The starting design is a nanobody modeled against the PLAT domain of phospholipase C from Paraclostridium bifermentans. It rests on the target's strands and nearby loops, mostly through CDR2.

Target sequence: NEFNIVLKTADNKYAGTDDNVYFGFETNEGKKFEWKLDNAGNDFERNQVDNYILKTKDGEEVDINNISNYWIRKERLTSISDDWELSNFKLIANGKVIQQQDVNKVFTGNETYYINK

Starting nanobody: EVQLVESGGGLVQPGGSLRLSCAASGFTLRRTDTIHWVRRAPGKGEELVARIFILFANTYYADSVKGRFTISADISKNTAYLQMNSLRVEDTAVYYCARSSGPPGIPNSDRYYDHWGQGTLVTVSS

Folding the sequences together gives this model.
């Protein structure tokens, strides 16, 4: 399967981050998939829209209807948090938008935002 | 010590009901936890029976129990439950509850369970 996640960093002073950001999900049976969101260039800059194409290892098939929940996770790169303000996201699977949400959340430290199926 | 303690098992006739409890000890259940009920019949491997991701109340049931069993969690009582109705002889097993921590923070959580207990025996027999 192929997933796209599109994330917009807020247009506020200090909204960007150099901390690590991940997207993942868990199946109903408890199998977890997670990707570090890392494109060439600077990710998660103020007012920036970042698009990530996420592929399962070896083309493993995942039935979207068998997903329990998704998440966006920030992880401190150092002992000091580089806070991140996320405006919104859009999740696309197999060319179809399956989730989108205005989030308007500041991620501090190590923090996970859970998204319902 | 951090563990889950199962209770509520026993001997019941086919068609009967039991309610199993799974109480957290030494830690607090959180909305971001997933609770599993797993059973092992004598001489058989483990079977995932039911699962709940507490935050959204997203549940999963094995086909063998769907429509008969209901998983729930009550954070205020630090306890999860498995309501088992219309019990059959093939439901005879030791039932274990287990926690899988969510992905916040420490990525060494995996698809299997990080806390679980000694189990409670359910015997369904005429």
């Amino acid at each position: 399967n192929e997933f796209n996640i599109v994330l917009k960093t807020a247009d506020n002073k200090y909204a960007g981050t150099d901390d690590n950001v991940y997207f993942g999900f868990e199946t109903n049976e408890g199998k977890k998939f997670e990707w570090k969101l890392d494109n060439a260039g600077n990710d998660f800059e103020r007012n920036q829209v970042d698009n990530y194409i996420l592929k399962t290892k070896d083309g493993e098939e995942v039935d979207i209807n068998n997903i329990s929940n998704y998440w966006i996770r920030k992880e401190r790169l150092t002992s000091i948090s580089d806070d991140w303000e996320l405006s919104n996201f859009k999740l696309i699977a197999n060319g179809k938008v399956i989730q989108q949400q205005d989030v308007n959340k500041v991620f501090t430290g190590n923090e996970t935002y859970y998204i319902n199926k | 010590e951090v563990q889950l303690v199962e209770s509520g098992g026993g001997l019941v006739q086919p068609g009967g009901s039991l309610r199993l409890s799974c109480a957290a000890s030494g830690f607090t259940l959180r909305r971001t936890d997933t609770i599993h009920w797993v059973r092992r019949a004598p001489g058989k491997g483990e079977e995932l029976v039911a699962r709940i991701f507490i935050l959204f109340a997203n549940t999963y049931y094995a086909d063998s129990v769907k429509g008969r069993f209901t998983i729930s969690a009550d954070i205020s009582k630090n306890t999860a439950y498995l309501q088992m109705n219309s019990l059959r002889v093939e439901d005879t097993a030791v039932y274990y509850c287990a926690r899988s921590s969510g992905p916040p923070g420490i990525p060494n959580s995996d698809r299997y369970y990080d806390h679980w207990g000694q189990g409670t025996l359910v015997t369904v027999s005429s």

In CDR2, R51 forms a salt bridge with target E26, while F53, L55 and F56 gather around target Y114. CDR3 adds P103 against target W71 and Y114, and a hydrogen bond from the S101 backbone to target K32. All structures and binding effects here are computed, and none has been tested in the lab.

## Trial 1: Tyrosine and glycine in CDR3

The nanobody mutations P107Y/S109G raise predicted affinity, making this design the parent for what follows. P107 had no steady contact, whereas Y107 lies against target K32, F33, E34 and W71 and pairs its backbone with E34. Binder residues 108 to 110 now hydrogen-bond to the target K32 backbone. Proline has no backbone NH and glycine is flexible, so either mutation could help the loop pair with this strand.

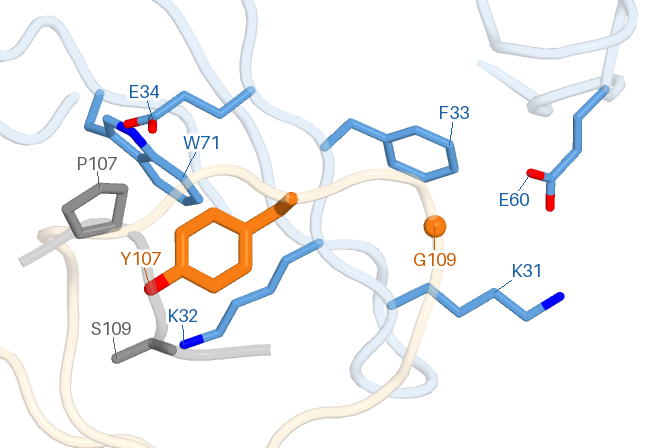
P107Y/S109G near target K32, F33, E34 and W71, with the old binder overlaid on the new pose, old side chains gray, new ones orange and target residues blue. The close-ups each come from a single predicted structure, whose polar contacts are dashed; the discussion ignores those that don't recur across predictions.

## Trial 2: Glycine in CDR1

Predicted affinity is higher with T32G, which is kept. The threonine leaned on target Y114, which glycine hardly reaches, and binder I106 loses contact with target Y22. These contacts do not explain the gain.

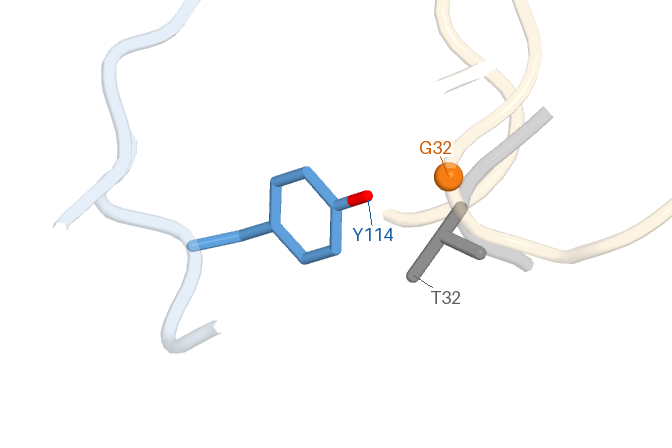
T32G beside target Y114.

## Trial 3: A charged pair in CDR3

D110E/R111Y lowers predicted affinity, so the parent stays. Position 110 keeps its backbone bond to target K32. Y111 covers target E29, G30 and K31 but lacks the arginine's hydrogen bond to the E29 backbone. Losing that bond and a positive charge near a glutamate may contribute.

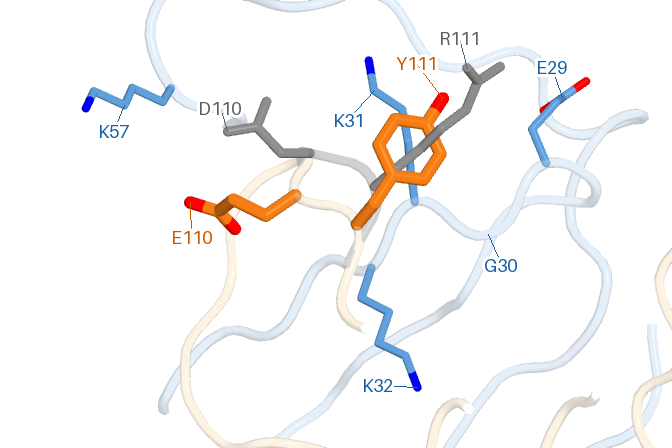
D110E/R111Y with target E29 through K32.

## Trial 4: The same pair with two serines

T34S/D110E/R111Y/Y112S gives slightly higher predicted affinity and becomes the parent. E110 and Y111 behave as in trial 3. S34 gives up the threonine's hydrogen bond to target E26, while S112 meets target K32 where tyrosine only grazed G30. Together the serines appear to offset the pair's cost, though their separate shares are unknown.

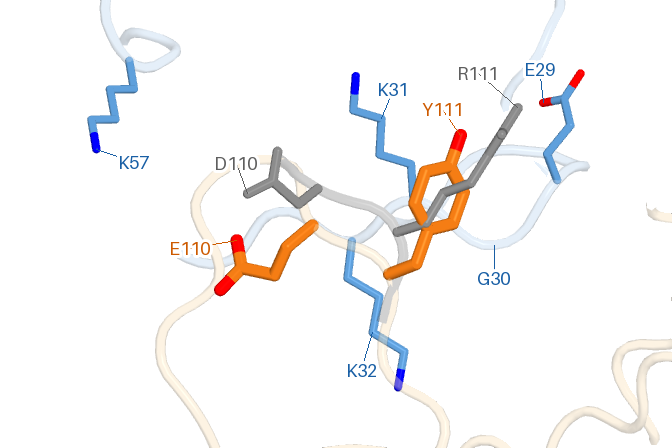
D110E/R111Y, two of the four mutations, with target E29 through K32.

## Trial 5: Three reversions and an arginine

G32T/Y107P/E110R/Y111R leaves predicted affinity about the same and is not kept. P107 loses the backbone bond to target E34, but R111 regains its bond to target E29 and T32 returns to target Y114. R110 keeps the backbone bond to target K32 despite the charge reversal. New contacts from binder P104 to target K32 and E34 may help balance the losses.

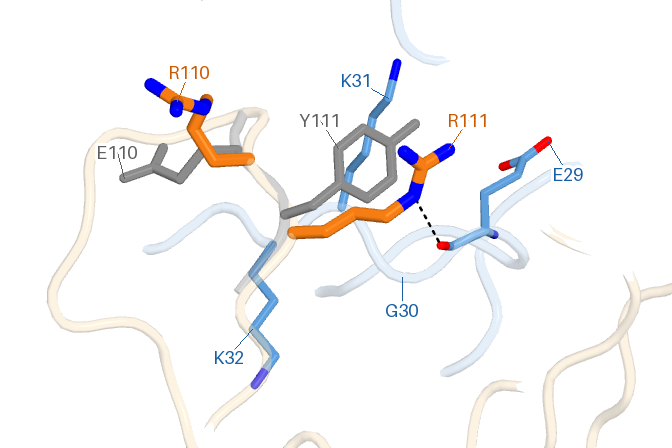
E110R/Y111R alongside target E29 through K32.

## Trial 6: Changes across CDR1 and CDR3

With R31N/S101G/Y111R/S112A, predicted affinity is essentially unchanged, and the parent stands. Position 31 has no steady contact either way. G101 and A112 largely let go of target K32, while R111 bonds to the target E29 backbone and binder S34 to target E26, possibly an even trade.

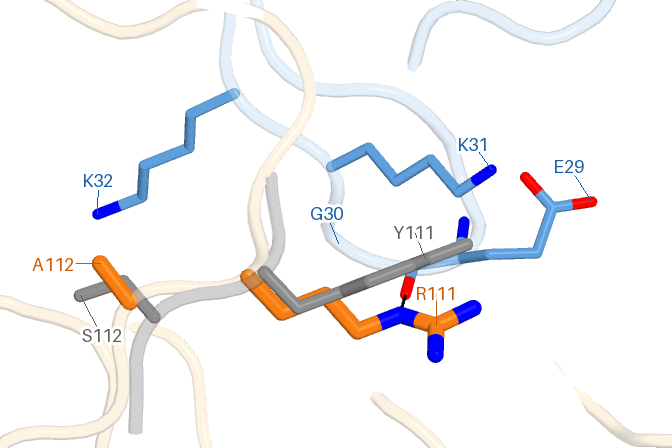
Y111R/S112A near target E29 through K32.

## Trial 7: Trading amides and aromatics

N108Y/Y111Q makes little difference to predicted affinity and is set aside. Y108 touches target K57, as asparagine did. Q111 exchanges some of the tyrosine's packing for a hydrogen bond to the target E29 backbone, suggesting that either kind of contact can serve here.

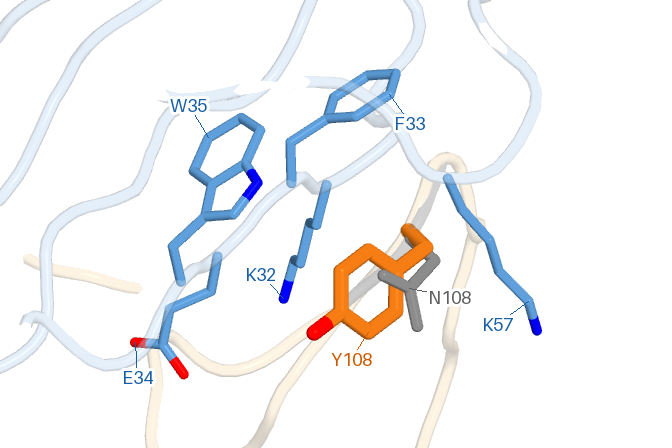
N108Y with target K57 and K32 through W35.

## Trial 8: Moving bulk and charge

Predicted affinity is far lower for S34Y/S100D/E110W/Y111T, which is discarded. D100 turns a hydrogen bond with target K32 into a salt bridge, but also sits near the like-charged target E26. W110 spreads over target E29 to K31 and loses the backbone bond to K32. Y34 gains hydrogen bonds to target S68 and N69, and T111 to target E26 and G30, yet repulsion and lost pairing may outweigh them.

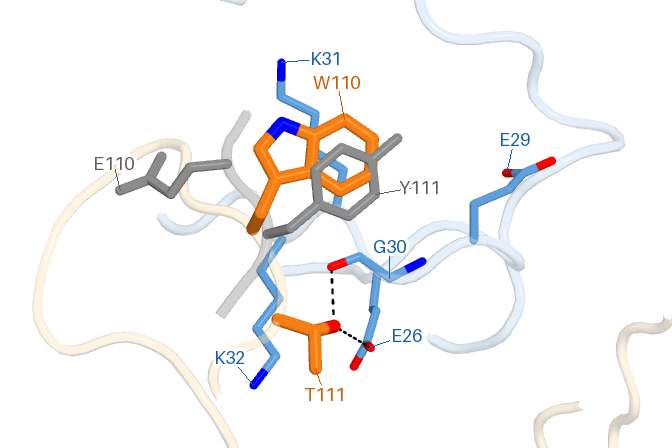
E110W/Y111T with target E26 and E29 through K32.

## Trial 9: Arginine and phenylalanine in CDR3

P104R/Y113F nudges predicted affinity slightly higher, and both mutations carry forward. P104 rested on target R73, which arginine only brushes, and F113 loses the tyrosine's faint contact with target E29. Binder P103 newly reaches target T112, but the contacts offer no clear explanation.

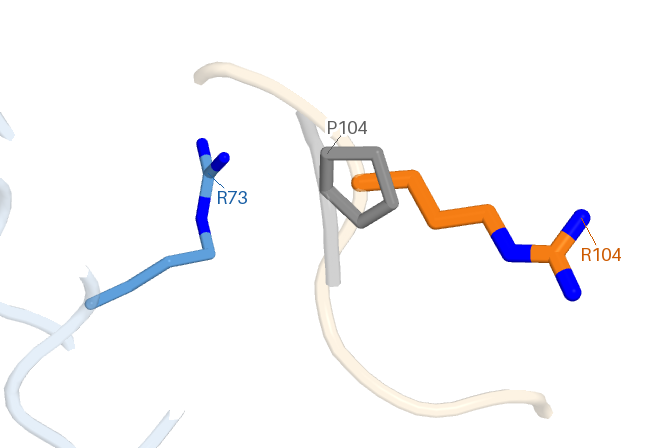
P104R next to target R73.

## Trial 10: Two tyrosines

S101Y/G109Y sends predicted affinity far lower, leaving the parent in place. Both positions lose their backbone hydrogen bonds to target K32, and Y109 settles on target E29 to K31 instead. The rings probably cannot fit where the loop runs close to the strand.

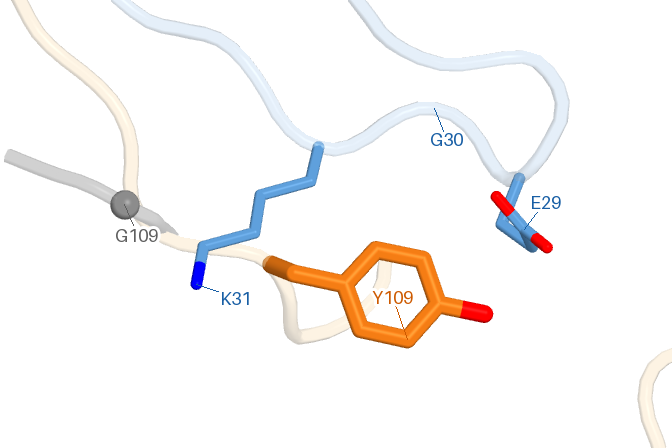
G109Y near target E29, G30 and K31, with the old binder overlaid on the new pose.

## Trial 11: A hydroxyl in CDR2

Predicted affinity holds steady with F56Y, which is not adopted. Either ring contacts target N69, Y114, I115 and N116. Tyrosine adds a hydrogen bond to the Y114 backbone, which may only repay the cost of taking its hydroxyl out of water.

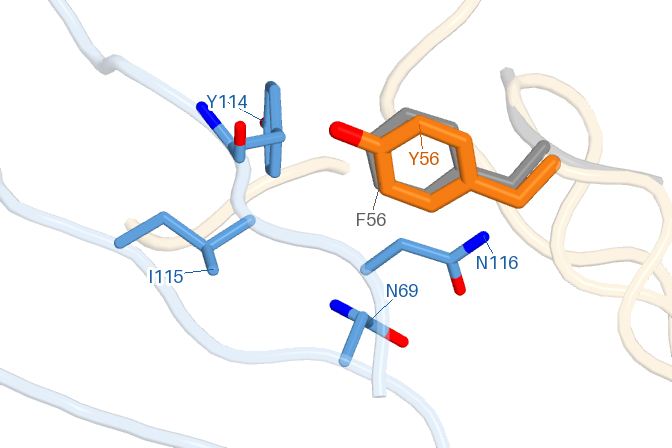
F56Y among target N69, Y114, I115 and N116.

## Trial 12: Hydrophobic residues at 107 and 109

Y107I/G109W has much lower predicted affinity and is dropped. I107 contacts target Y22, while W109 reaches target F33, W35, T56, K57 and E60. Their backbone bonds to target E34 and K32 disappear, and the new side-chain contacts seem a poor substitute.

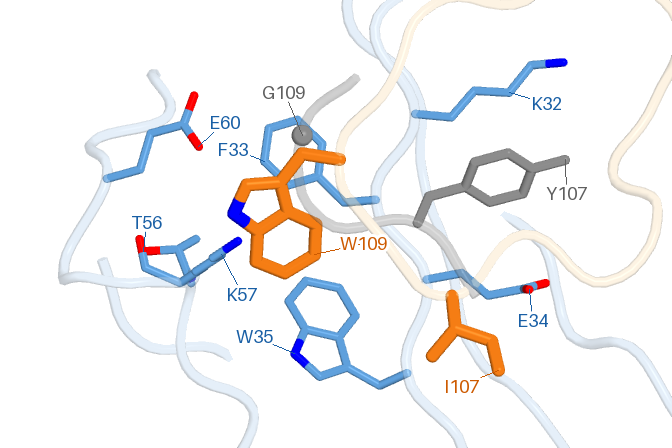
Y107I/G109W with target K32 through W35, T56, K57 and E60.

## Trial 13: Revisiting 107 and 111

Y107P/Y111R lowers predicted affinity, and the parent remains. Proline gives up the tyrosine's packing and its backbone bond to target E34. R111 touches target G30 and K31 without the E29 hydrogen bond seen in trial 5, so it may compensate less.

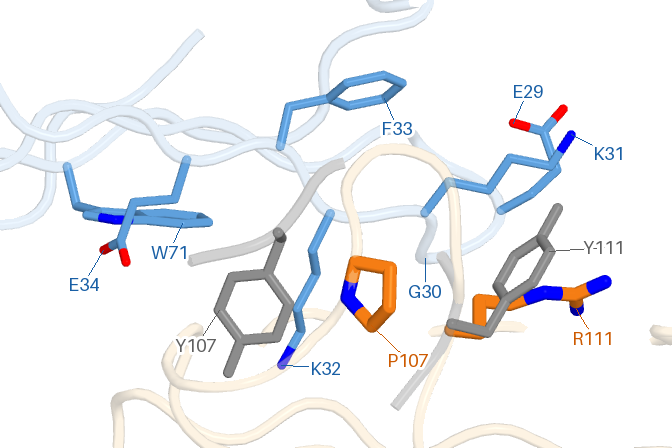
Y107P/Y111R along target E29 through E34.

## Trial 14: Adding serine and leucine

Predicted affinity is lower for G32S/Y107P/N108L/Y111R, so it is not kept. S32 meets target Y114, and L108 contacts target E34 where asparagine touched K57. R111 lies on target E29 and G30. These contacts apparently cannot make up for P107, which has no steady hold on the target.

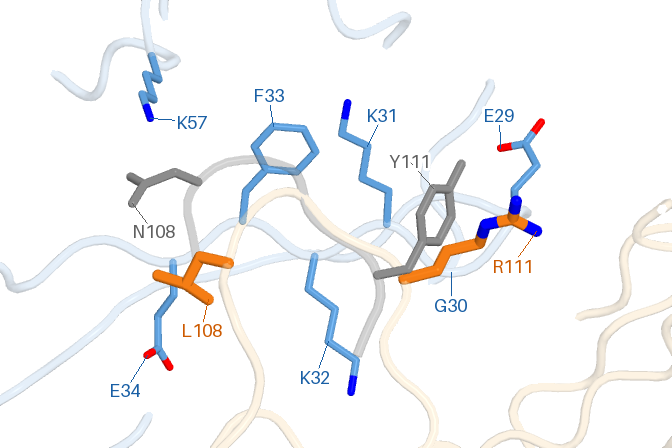
N108L/Y111R with target E29 through E34 and K57.

## Trial 15: Revisiting 32 and 107

G32T/Y107P yields lower predicted affinity and is rejected. T32 regains target Y114, but P107 loses the pairing with target E34, and binder S101 its bond to target K32. Both mutations undo parts of earlier gains, so either could be responsible.

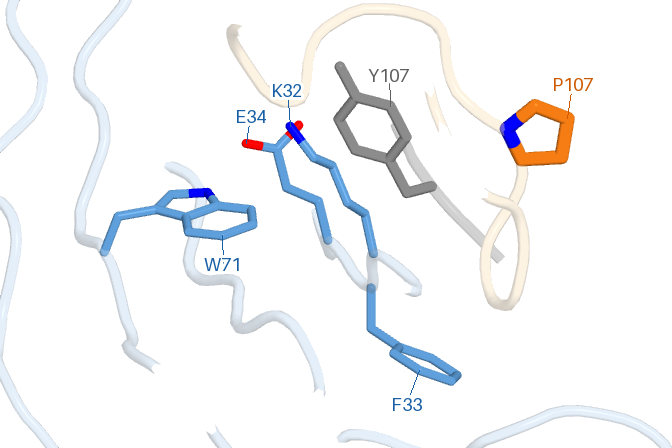
Y107P beside target K32, F33, E34 and W71.

## What the target wants

The best design comes from trial 9 and carries T32G/T34S/P104R/P107Y/S109G/D110E/R111Y/Y112S/Y113F. Its predicted affinity is far higher than the starting design's, and its interface is modeled with confidence.

Final nanobody: EVQLVESGGGLVQPGGSLRLSCAASGFTLRRGDSIHWVRRAPGKGEELVARIFILFANTYYADSVKGRFTISADISKNTAYLQMNSLRVEDTAVYYCARSSGPRGIYNGEYSFDHWGQGTLVTVSS

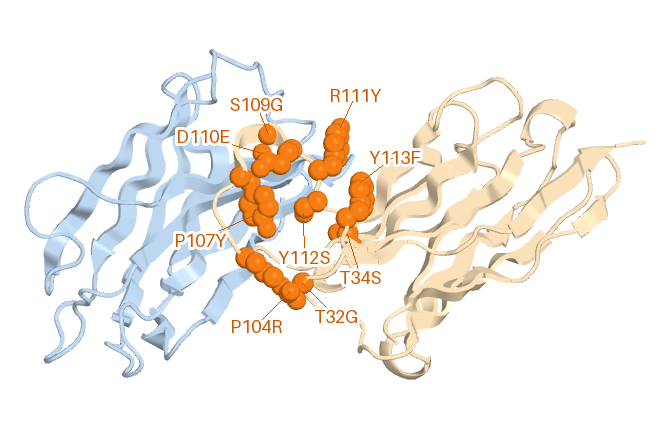
The final complex, with the target pale blue, the binder pale orange and side chains that differ from the start as orange spheres.

The predictions favor a CDR3 that pairs its backbone with the target strand from K32 to E34. In the binder, that means tyrosine at 107, glycine at 109 and a small residue at 101, though none was varied alone. Position 110 keeps its backbone bond as aspartate, glutamate or arginine, and 111 can accommodate tyrosine, arginine or glutamine, depending on the accompanying mutations. In CDR1, glycine is preferred over threonine at 32.

CDR2 supplies the other anchor, with positive R51 against target E26 and hydrophobic F53, L55 and F56 around target Y114. Only position 56 was varied, and phenylalanine and tyrosine serve about equally.

The predictions disfavor combinations that put bulky aromatics at binder positions 101, 109 or 110, an acid near target E26 or, usually, proline at binder position 107. Above all, they favor preserving backbone pairing over adding side-chain contact.